A binder at this site on L-rhamnose mutarotase from Bacteroidota must satisfy three kinds of chemistry at once: nonpolar side chains on strands, a helical stretch that mixes charged and uncharged residues, and a loop with exposed backbone groups. The candidate is a 118-residue nanobody (VHH). All structures and changes in binding described here come from computation, not measurement.

Target sequence: MKRILQFTIICLTAVISNACQRETVQFDEYVFAIQLVNDPIKIQEYIAHHKTVWPEVEAGFRKAGYTSIRLYRFENYVTMVIKVPRGTDIRKIATNEALNTEKIKAWNKLMATYQQGLPGAGTWVAMDKLYEFQNPK

Starting binder: QVKLEESGGGLVQAGGSLRLSCAASGRNFFVVLDGWFRQTPGKERELVAAITWDGSTTHYADSVKGRFTISRDNAKSTVYLQMNSLKPEDTAVYYCAAKTLFRDWDYWGPGTQVTVSS

The predicted pose of the binder on its target:
Amino acid sequence: MKRILQFTIICLTAVISNACQRETVQFDEYVFAIQLVNDPIKIQEYIAHHKTVWPEVEAGFRKAGYTSIRLYRFENYVTMVIKVPRGTDIRKIATNEALNTEKIKAWNKLMATYQQGLPGAGTWVAMDKLYEFQNPK
Amino acid sequence: QVKLEESGGGLVQAGGSLRLSCAASGRNFFVVLDGWFRQTPGKERELVAAITWDGSTTHYADSVKGRFTISRDNAKSTVYLQMNSLKPEDTAVYYCAAKTLFRDWDYWGPGTQVTVSS
């Protein structure tokens, strides 16, 4: 392995190797679900909005500290998978001032026009982890 | 489902004090802010005060800074608005509200009337 500099420039020995393990940075994962308004036109608009998310929204996600955000859809059901750095309280990220801009407020208001919540909930619902298999090797 | 209910409103003389309470049920991990709004007839609701789920950060409208204090008691699932040095212009319907992750203020109480007589 020659290019520890591409990923872990500070990996020289056992101690420095720990610092060079940035490519193994751990994360915490959150999974949420919501329903869209069950209207084919609105569903297609929702999909279209996510083909090019407003740059200001993505810049806000980056500044607030999200590692990744992914949306999956089946019919009018949407699942969102969010990764944050290990030990981070996602609520501290979500209330970051970088996400409290007029443009991001407008994005959230627009998204709300497509969403109707799950039965018994008016918004996103957290999914509990039911099972995990990890191959220890 | 988050449900909010205000109490503690009423009639008070100018210069007096009131404490509003917002009892919540169904609050979950996703509620990140609680707030108090007020509305006078013919005007839009305005944010008066907000507090984070853990109580660590508060925000106040300029018109109430120094007079109103928002607080919370998580063991009782209740958010409070202490209103001191009340003025006739504080007369409004006061609403508690909750903001969830990724959304705007989605949950609202039915409101409580506060009337400040001169």
């Amino acid at each position: 392995m020659k290019r520890i500099l591409q990923f872990t420039i500070i990996c020289l020995t056992a101690v420095i190797s720990n610092a060079c393990q940035r490519e193994t940075v751990q994360f915490d994962e959150y999974v949420f679900a919501i329903q869209l308004v069950n209207d084919p036109i609105k569903i297609q608009e929702y999909i279209a909005h996510h083909k090019t998310v407003w740059p200001e929204v993505e810049a806000g996600f980056r500044k607030a500290g999200y590692t990744s955000i992914r949306l999956y859809r089946f019919e009018n059901y949407v699942t969102m998978v969010i990764k944050v750095p290990r030990g981070t309280d996602i609520r501290k990220i979500a209330t970051n001032e970088a996400l409290n801009t007029e443009k991001i407020k407008a994005w959230n208001k627009l998204m709300a026009t497509y969403q109707q919540g799950l039965p018994g909930a008016g918004t996103w619902v957290a999914m509990d982890k039911l099972y995990e298999f990890q191959n220890p090797k | 489902q988050v449900k909010l209910e205000e109490s503690g409103g009423g009639l008070v003389q100018a210069g007096g004090s009131l404490r509003l309470s917002c009892a919540a049920s169904g609050r979950n991990f996703f509620v990140v802010l609680d707030g108090w709004f007020r509305q006078t007839p013919g005007k839009e609701r305005e944010l008066v005060a907000a507090i984070t789920w853990d109580g660590s950060t508060t925000h106040y409208a300029d018109s109430v800074k120094g007079r109103f204090t928002i607080s919370r008691d998580n063991a009782k699932s209740t958010v409070y608005l202490q209103m001191n040095s009340l003025k006739p212009e504080d007369t409004a319907v006061y609403y508690c509200a909750a903001k969830t992750l990724f959304r705007d203020w989605d949950y609202w109480g039915p409101g409580t009337q506060v009337t400040v007589s001169s």

Numbering is sequential along each chain and follows no antibody scheme. Mutations always refer to the binder, and target residues are labelled as such. Each mutant is built on and compared with the baseline, the best design up to that point.

## Mutant 1

Applied to the starting design, p.Phe29Tyr/p.Arg103Tyr yields a binder predicted to be about equivalent. In CDR1, Phe29 lies against target Tyr30, Ile90 and Arg91, whereas Tyr29 meets target Ala126. In CDR3, Arg103 touches target Ala112 and Trp124 and hydrogen-bonds to target Gln115, while Tyr103 finds no stable partner. New contacts elsewhere, including Leu101 with target Ile90, may offset these losses. Neither mutation is kept.

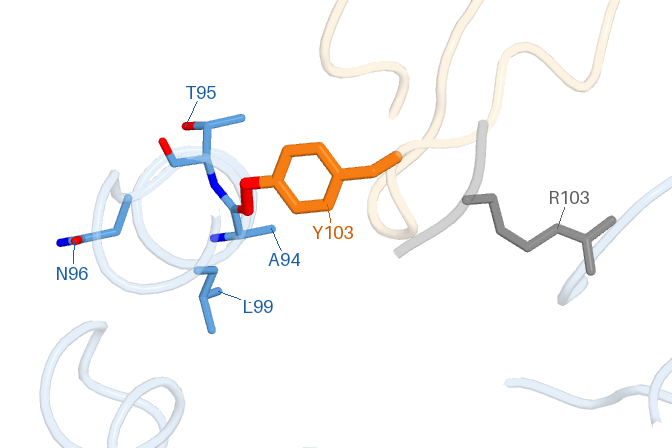
Position 103 (p.Arg103Tyr) near target Ala94, Thr95, Asn96 and Leu99, with the old binder overlaid on the new pose, the old side chain gray, the new one orange and target residues blue. Only one of the repeated predictions is pictured each time, with dashes for its possible hydrogen bonds; the discussion ignores those that don't recur across predictions.

## Mutant 2

For p.Val32Ile/p.Trp53Phe, we would expect stronger binding than the baseline's. Ile32 in CDR1 keeps valine's contacts with target Arg91 and Thr95 and also reaches Ala94 on the same helix. Phe53 in CDR2 keeps tryptophan's contacts with target Arg91 and Lys92 and adds target Asp89. A longer aliphatic group and a smaller ring may fit the helix more closely, although their contributions cannot be separated. Both are carried forward.

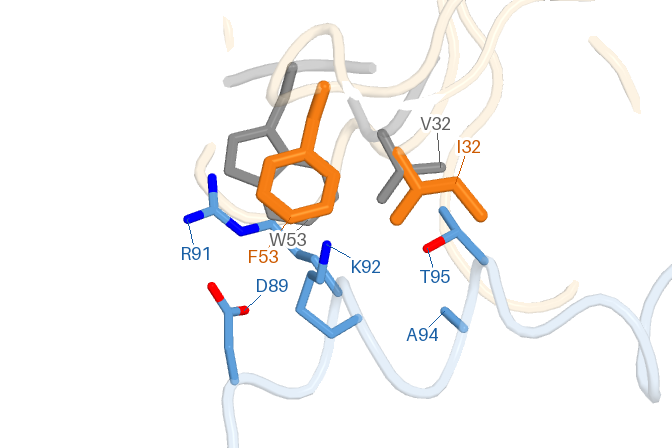
Mutations p.Val32Ile/p.Trp53Phe beside target Asp89, Arg91, Lys92, Ala94 and Thr95.

## Mutant 3

With p.Phe30Val, the prediction is improved binding. Phe30 in CDR1 touches target Tyr30, Phe32, Ile90 and Ala126. Valine retains only target Phe32, which the binder's neighbouring Phe29 now also reaches. Lost contacts do not readily explain a gain, but removing one of two adjacent rings may relieve crowding. Val30 joins the baseline.

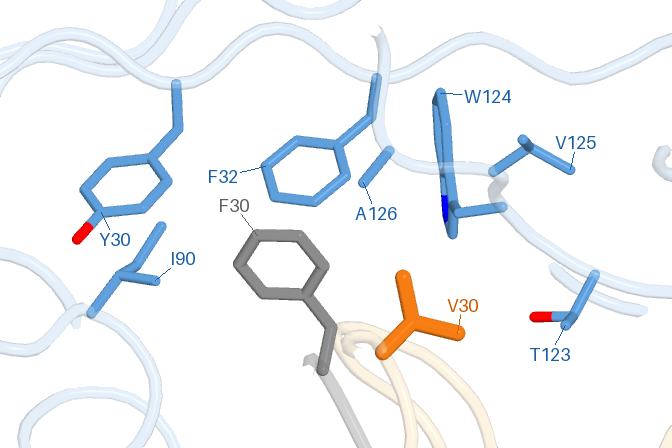
Mutation p.Phe30Val with target Tyr30, Phe32, Ile90 and Thr123 to Ala126.

## Mutant 4

The pair p.Phe29Met/p.Phe102Leu probably impairs binding. Met29 preserves some of the ring's contacts but loses target Ile90 and Arg91. In CDR3, Phe102 occupies a largely nonpolar pocket formed by target Phe61, Tyr66, Ile69, Met80 and Ile82, of which leucine reaches only Phe61 and Met80. Poorer filling of this pocket is a plausible cause, though either mutation could contribute. The baseline stands.

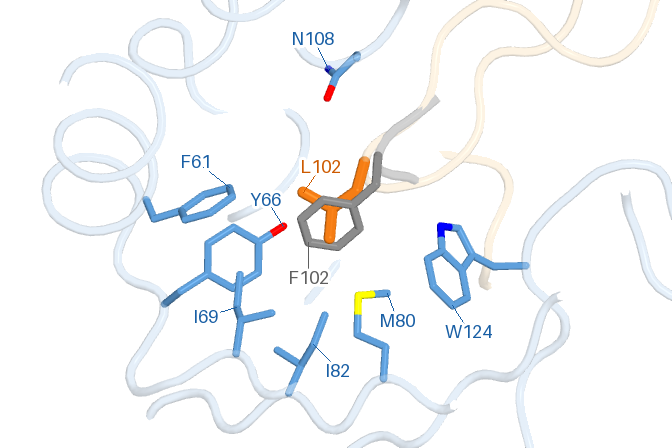
Mutation p.Phe102Leu among target Phe61, Tyr66, Ile69, Met80, Ile82, Asn108 and Trp124.

## Mutant 5

Introducing p.Phe29Val/p.Thr57Ser yields modelled binding equivalent to the baseline's. Val29 gives up the ring's contacts with target Tyr30, Phe32, Ile90, Arg91 and Ala126 and rests on target Thr123. Its neighbour Asn28 gains a backbone-to-backbone hydrogen bond with target Ala126, which may compensate. Position 57 in CDR2 has no persistent target contact with either side chain. The pair is not retained.

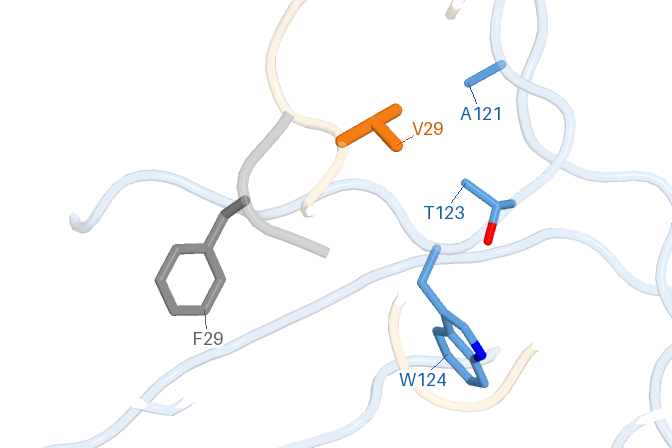
Mutation p.Phe29Val near target Ala121, Thr123 and Trp124, with the old binder overlaid on the new pose.

## Mutant 6

For p.Leu33Ala/p.Thr57Ser/p.Lys99Gln, binding is expected to be on par with the baseline's. Shortening Leu33 in CDR1 removes its contact with target Thr95, and Gln99 in CDR3 lacks lysine's marginal contact with target Asn108. Ser57 remains uninvolved. The pose shifts: Arg27 forms a salt bridge with target Asp128, while Phe29 leaves target Ile90 and Arg91. Gains and losses appear to balance, and the baseline is unchanged.

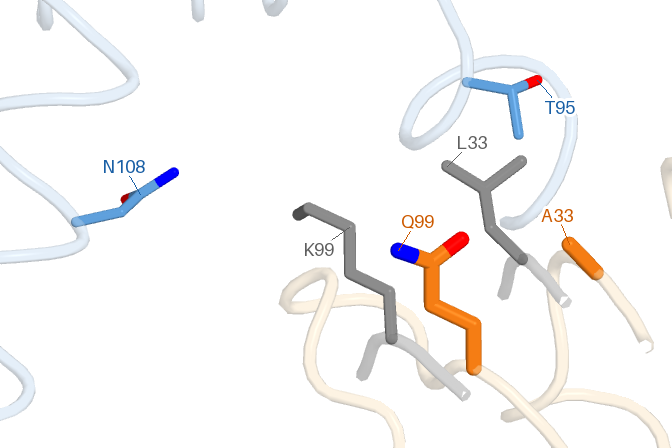
Mutations p.Leu33Ala/p.Lys99Gln with target Thr95 and Asn108.

## Mutant 7

For p.Phe29Val/p.Leu33Ala/p.Lys99Gln, the computed verdict is improved binding. Val29 again trades the ring's broad contacts for target Thr123, while Ala33 and Gln99 lose their predecessors' contacts with target Thr95 and Asn108. In the shifted pose, Asn28 makes two hydrogen bonds to the backbone of target Ala126, and Val30 reaches target Arg91.

These mutations bring no gain when divided between mutants 5 and 6, each of which also carries Ser57. The benefit may therefore depend on their combination, with smaller side chains letting CDR1 settle against the target loop. All three are carried forward.

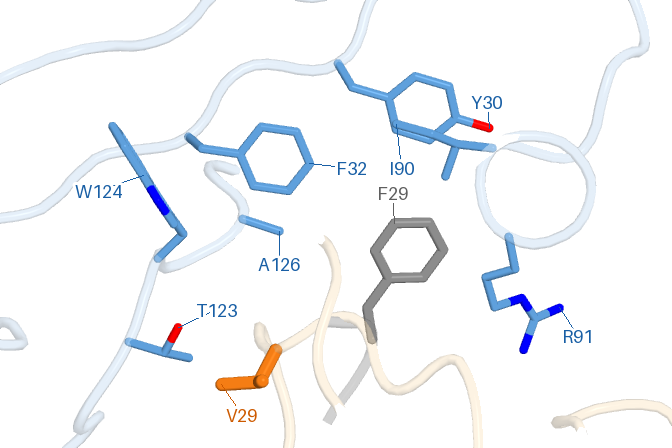
Mutation p.Phe29Val with target Tyr30, Phe32, Ile90, Arg91, Thr123, Trp124 and Ala126.

## Mutant 8

The set p.Val29Asp/p.Ile32Asp/p.Arg103Asn probably impairs binding severely. No reliable pose emerges, so only the original contacts can be described. Val29 lies on target Thr123, and Ile32 on target Arg91, Ala94 and Thr95. In the present baseline, Arg103 hydrogen-bonds to the backbone of target Ala94, Thr95 and Asn96 and lies along target Leu99 and Asn100. Placing carboxylates at two packing positions is likely costly, and asparagine lacks arginine's reach. The set is discarded.

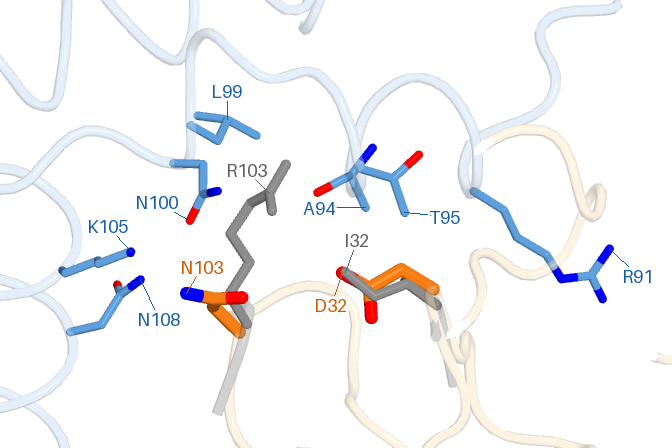
Mutations p.Ile32Asp/p.Arg103Asn with target Arg91, Ala94, Thr95, Leu99, Asn100, Lys105 and Asn108.

## Mutant 9

Applying p.Phe53Asn/p.Phe102Gly/p.Arg103Thr yields a predicted binder much looser than the baseline, with no dependable pose. In the baseline, Phe53 covers target Asp89, Arg91, Lys92 and Thr95. Phe102 now sits against target Met80 and Trp124, with a backbone hydrogen bond to target Asn108. Removing both rings and Arg103 together presumably strips away too much interface, so no single mutation can be blamed. None is kept.

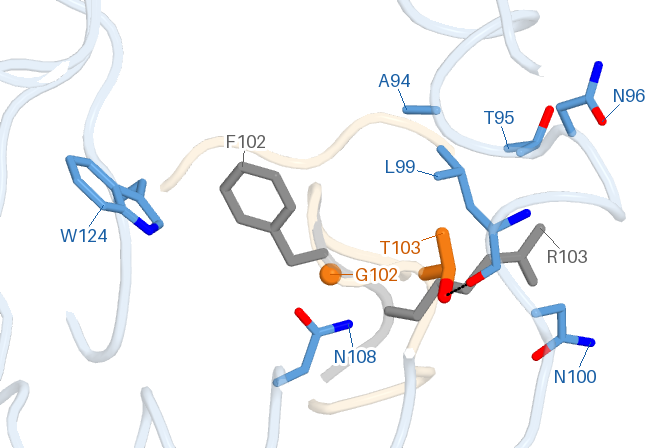
Mutations p.Phe102Gly/p.Arg103Thr with target Ala94 to Asn96, Leu99, Asn100, Asn108 and Trp124.

## Mutant 10

For p.Phe53Leu/p.Phe102Tyr/p.Asp104Gly, we would expect far weaker binding than the baseline's. The mutant cannot be placed on the target with confidence. Leucine offers the target helix no flat ring, and tyrosine brings a hydroxyl to the position beside target Met80 and Trp124. Asp104 only grazes target Asn108 and Ala112, but glycine could make CDR3 more flexible. These possibilities remain unresolved, and the baseline stands.

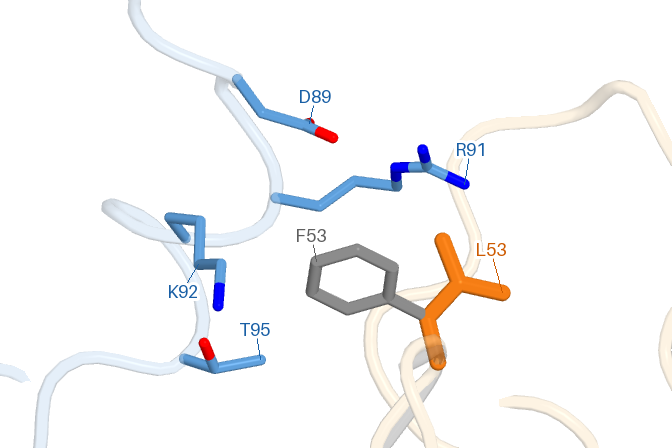
Mutation p.Phe53Leu near target Asp89, Arg91, Lys92 and Thr95, with the mutant overlaid on the earlier design's pose.

## Mutant 11

With p.Val29Pro/p.Phe102Tyr/p.Tyr107His, the prediction is greatly weakened binding, again without a trustworthy pose. Val29 and Tyr107 of CDR3 both rest on target Thr123 in the baseline. Proline may distort the backbone beside the Asn28 hydrogen bonds, and histidine supplies a smaller, more polar ring. Tyr102, shared with mutant 10, is another possible cause. The mutations are dropped.

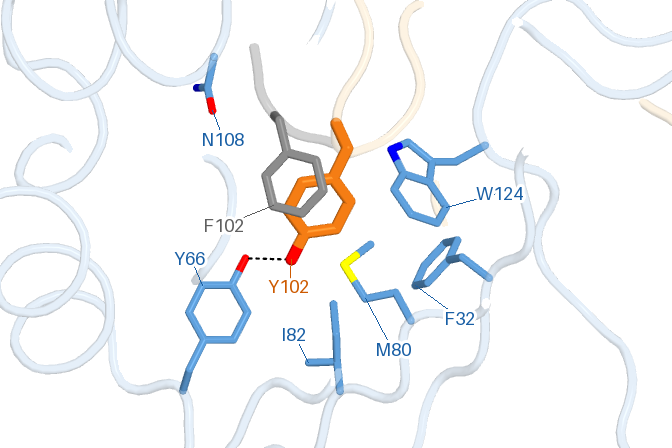
Mutation p.Phe102Tyr among target Phe32, Tyr66, Met80, Ile82, Asn108 and Trp124.

## Mutant 12

The pair p.Arg103Lys/p.Asp106Gln probably impairs binding greatly. The binder adopts a different pose, in which Lys103 holds no lasting contact. Gln106 merely brushes target Ala121 and Thr123, losing aspartate's hydrogen bond to the latter.

Lysine conserves charge but lacks the guanidinium group that can bridge several backbone carbonyls. This may matter specifically in the baseline's pose, since mutant 1 tolerates losing Arg103 when it has other partners. The change at 106 could also be responsible. Neither is retained.

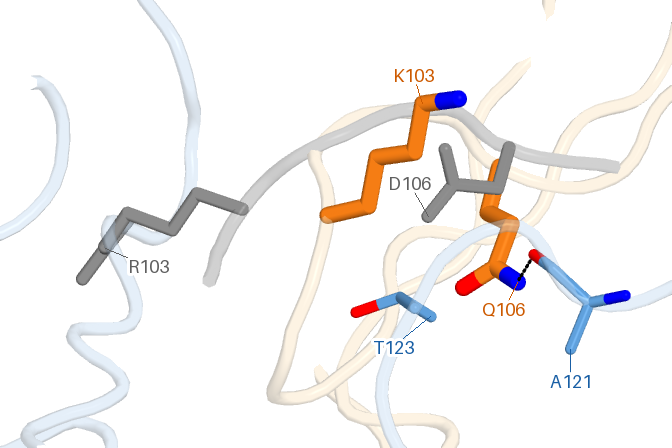
Mutations p.Arg103Lys/p.Asp106Gln with target Ala121 and Thr123, the old binder overlaid on the new pose.

## Mutant 13

Applied alone, p.Thr57Ser yields a binder predicted to match the baseline. Neither side chain engages the target consistently, so removing the methyl group apparently matters little. The backbone hydrogen bond from framework Gln1 to target Gly120 disappears without evident cost. Thr57 stays.

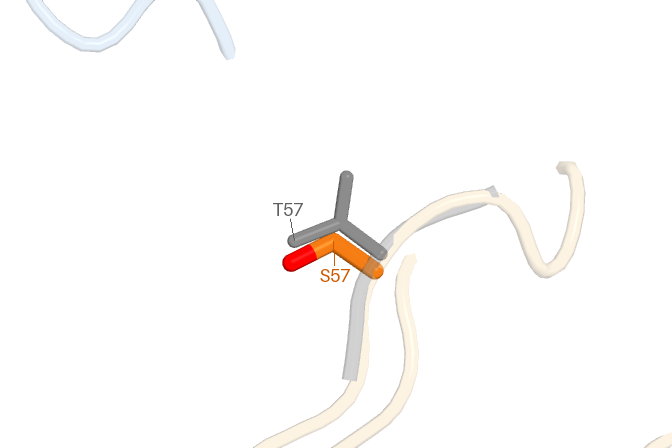
Mutation p.Thr57Ser, with no target residue near enough to be drawn.

## Mutant 14

For p.Thr100Gln, binding is expected to be much weaker than the baseline's. Thr100 in CDR3 sits against target Thr123, whereas glutamine only skims target Trp124. Both Asn28 hydrogen bonds to target Ala126 are lost, along with the Gln1 bond, although Leu101 gains target Ala94. The longer side chain seems to disturb the binder's alignment with the target loop. The mutation is not kept.

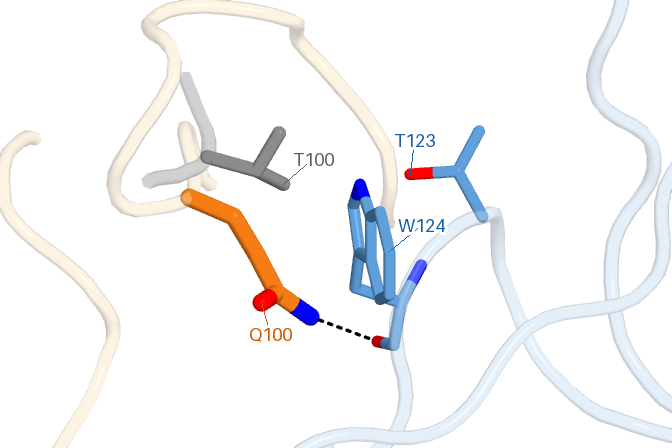
Mutation p.Thr100Gln beside target Thr123 and Trp124.

## Mutant 15

For p.Thr100Asn, the computed verdict is greatly weakened binding. Asparagine replaces threonine's packing on target Thr123 with a hydrogen bond, yet the same Asn28 and Gln1 bonds vanish. The two amide mutants suggest that threonine's compact, branched shape matters more here than an added polar contact. Thr100 remains.

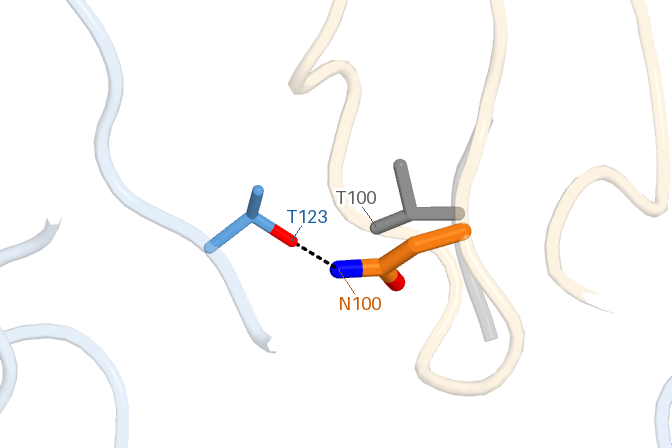
Mutation p.Thr100Asn beside target Thr123.

## Mutant 16

On its own, p.Phe102Tyr probably impairs binding severely. Tyrosine keeps the contacts with target Met80 and Trp124 and the backbone bond to target Asn108, and it adds packing against that asparagine. Val29 gains target Tyr30, Phe32 and Ile90, but the Asn28 and Gln1 hydrogen bonds are lost. The hydroxyl may be hard to accommodate in a nonpolar pocket, displacing the binder. This mutation could suffice to explain mutants 10 and 11, and it is not adopted.

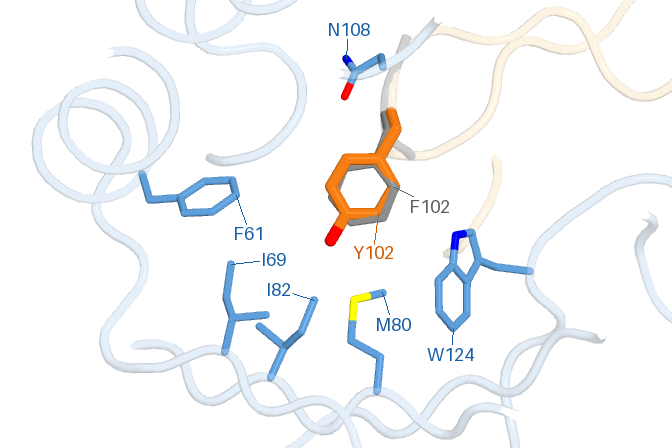
Mutation p.Phe102Tyr among target Phe61, Ile69, Met80, Ile82, Asn108 and Trp124.

## Final design and interface preferences

The best design is mutant 7, which differs from the start by p.Phe29Val/p.Phe30Val/p.Val32Ile/p.Leu33Ala/p.Trp53Phe/p.Lys99Gln. It is predicted to bind far better than the starting design, and its interface is modelled with confidence.

Final binder: QVKLEESGGGLVQAGGSLRLSCAASGRNVVVIADGWFRQTPGKERELVAAITFDGSTTHYADSVKGRFTISRDNAKSTVYLQMNSLKPEDTAVYYCAAQTLFRDWDYWGPGTQVTVSS

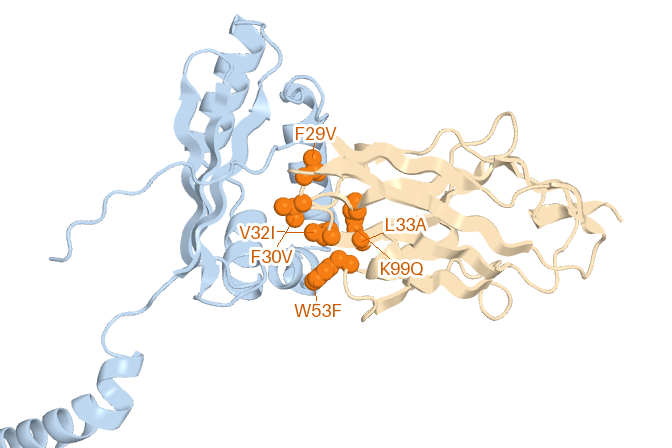
The whole final complex, with the target pale blue, the binder pale orange and side chains that differ from the start as orange spheres.

Along the target helix from Ile90 to Thr95, the predictions favor nonpolar packing by Ile32 and Phe53, supported by a salt bridge from Asp54 to target Lys92. On the target strands, they favor Val30 and Leu101 against Phe32, and an unsubstituted phenyl ring at binder position 102 against Met80 and the nearby loop residue Trp124. In the final pose, Arg103 supplies a long hydrogen-bond donor to the backbone of target Ala94 to Asn96, although it is never mutated alone.

At the target loop, the predictions favor compact Val29 and Thr100 on Thr123, alongside Asp106 and Tyr107, with Asn28 bonded to the backbone of target Ala126. Ala33 and Gln99 help only in combination with Val29, and position 57 accepts serine or threonine.

The clearest things to avoid are an amide side chain at 100 and tyrosine at 102. Evidence from combined mutations also argues against smaller residues at 102, aspartate or proline at 29, aspartate at 32, loss of the ring at 53 and replacement of Arg103 in the final pose. Overall, the predictions favor a close fit that preserves hydrogen bonds to the target backbone over additional side-chain bulk.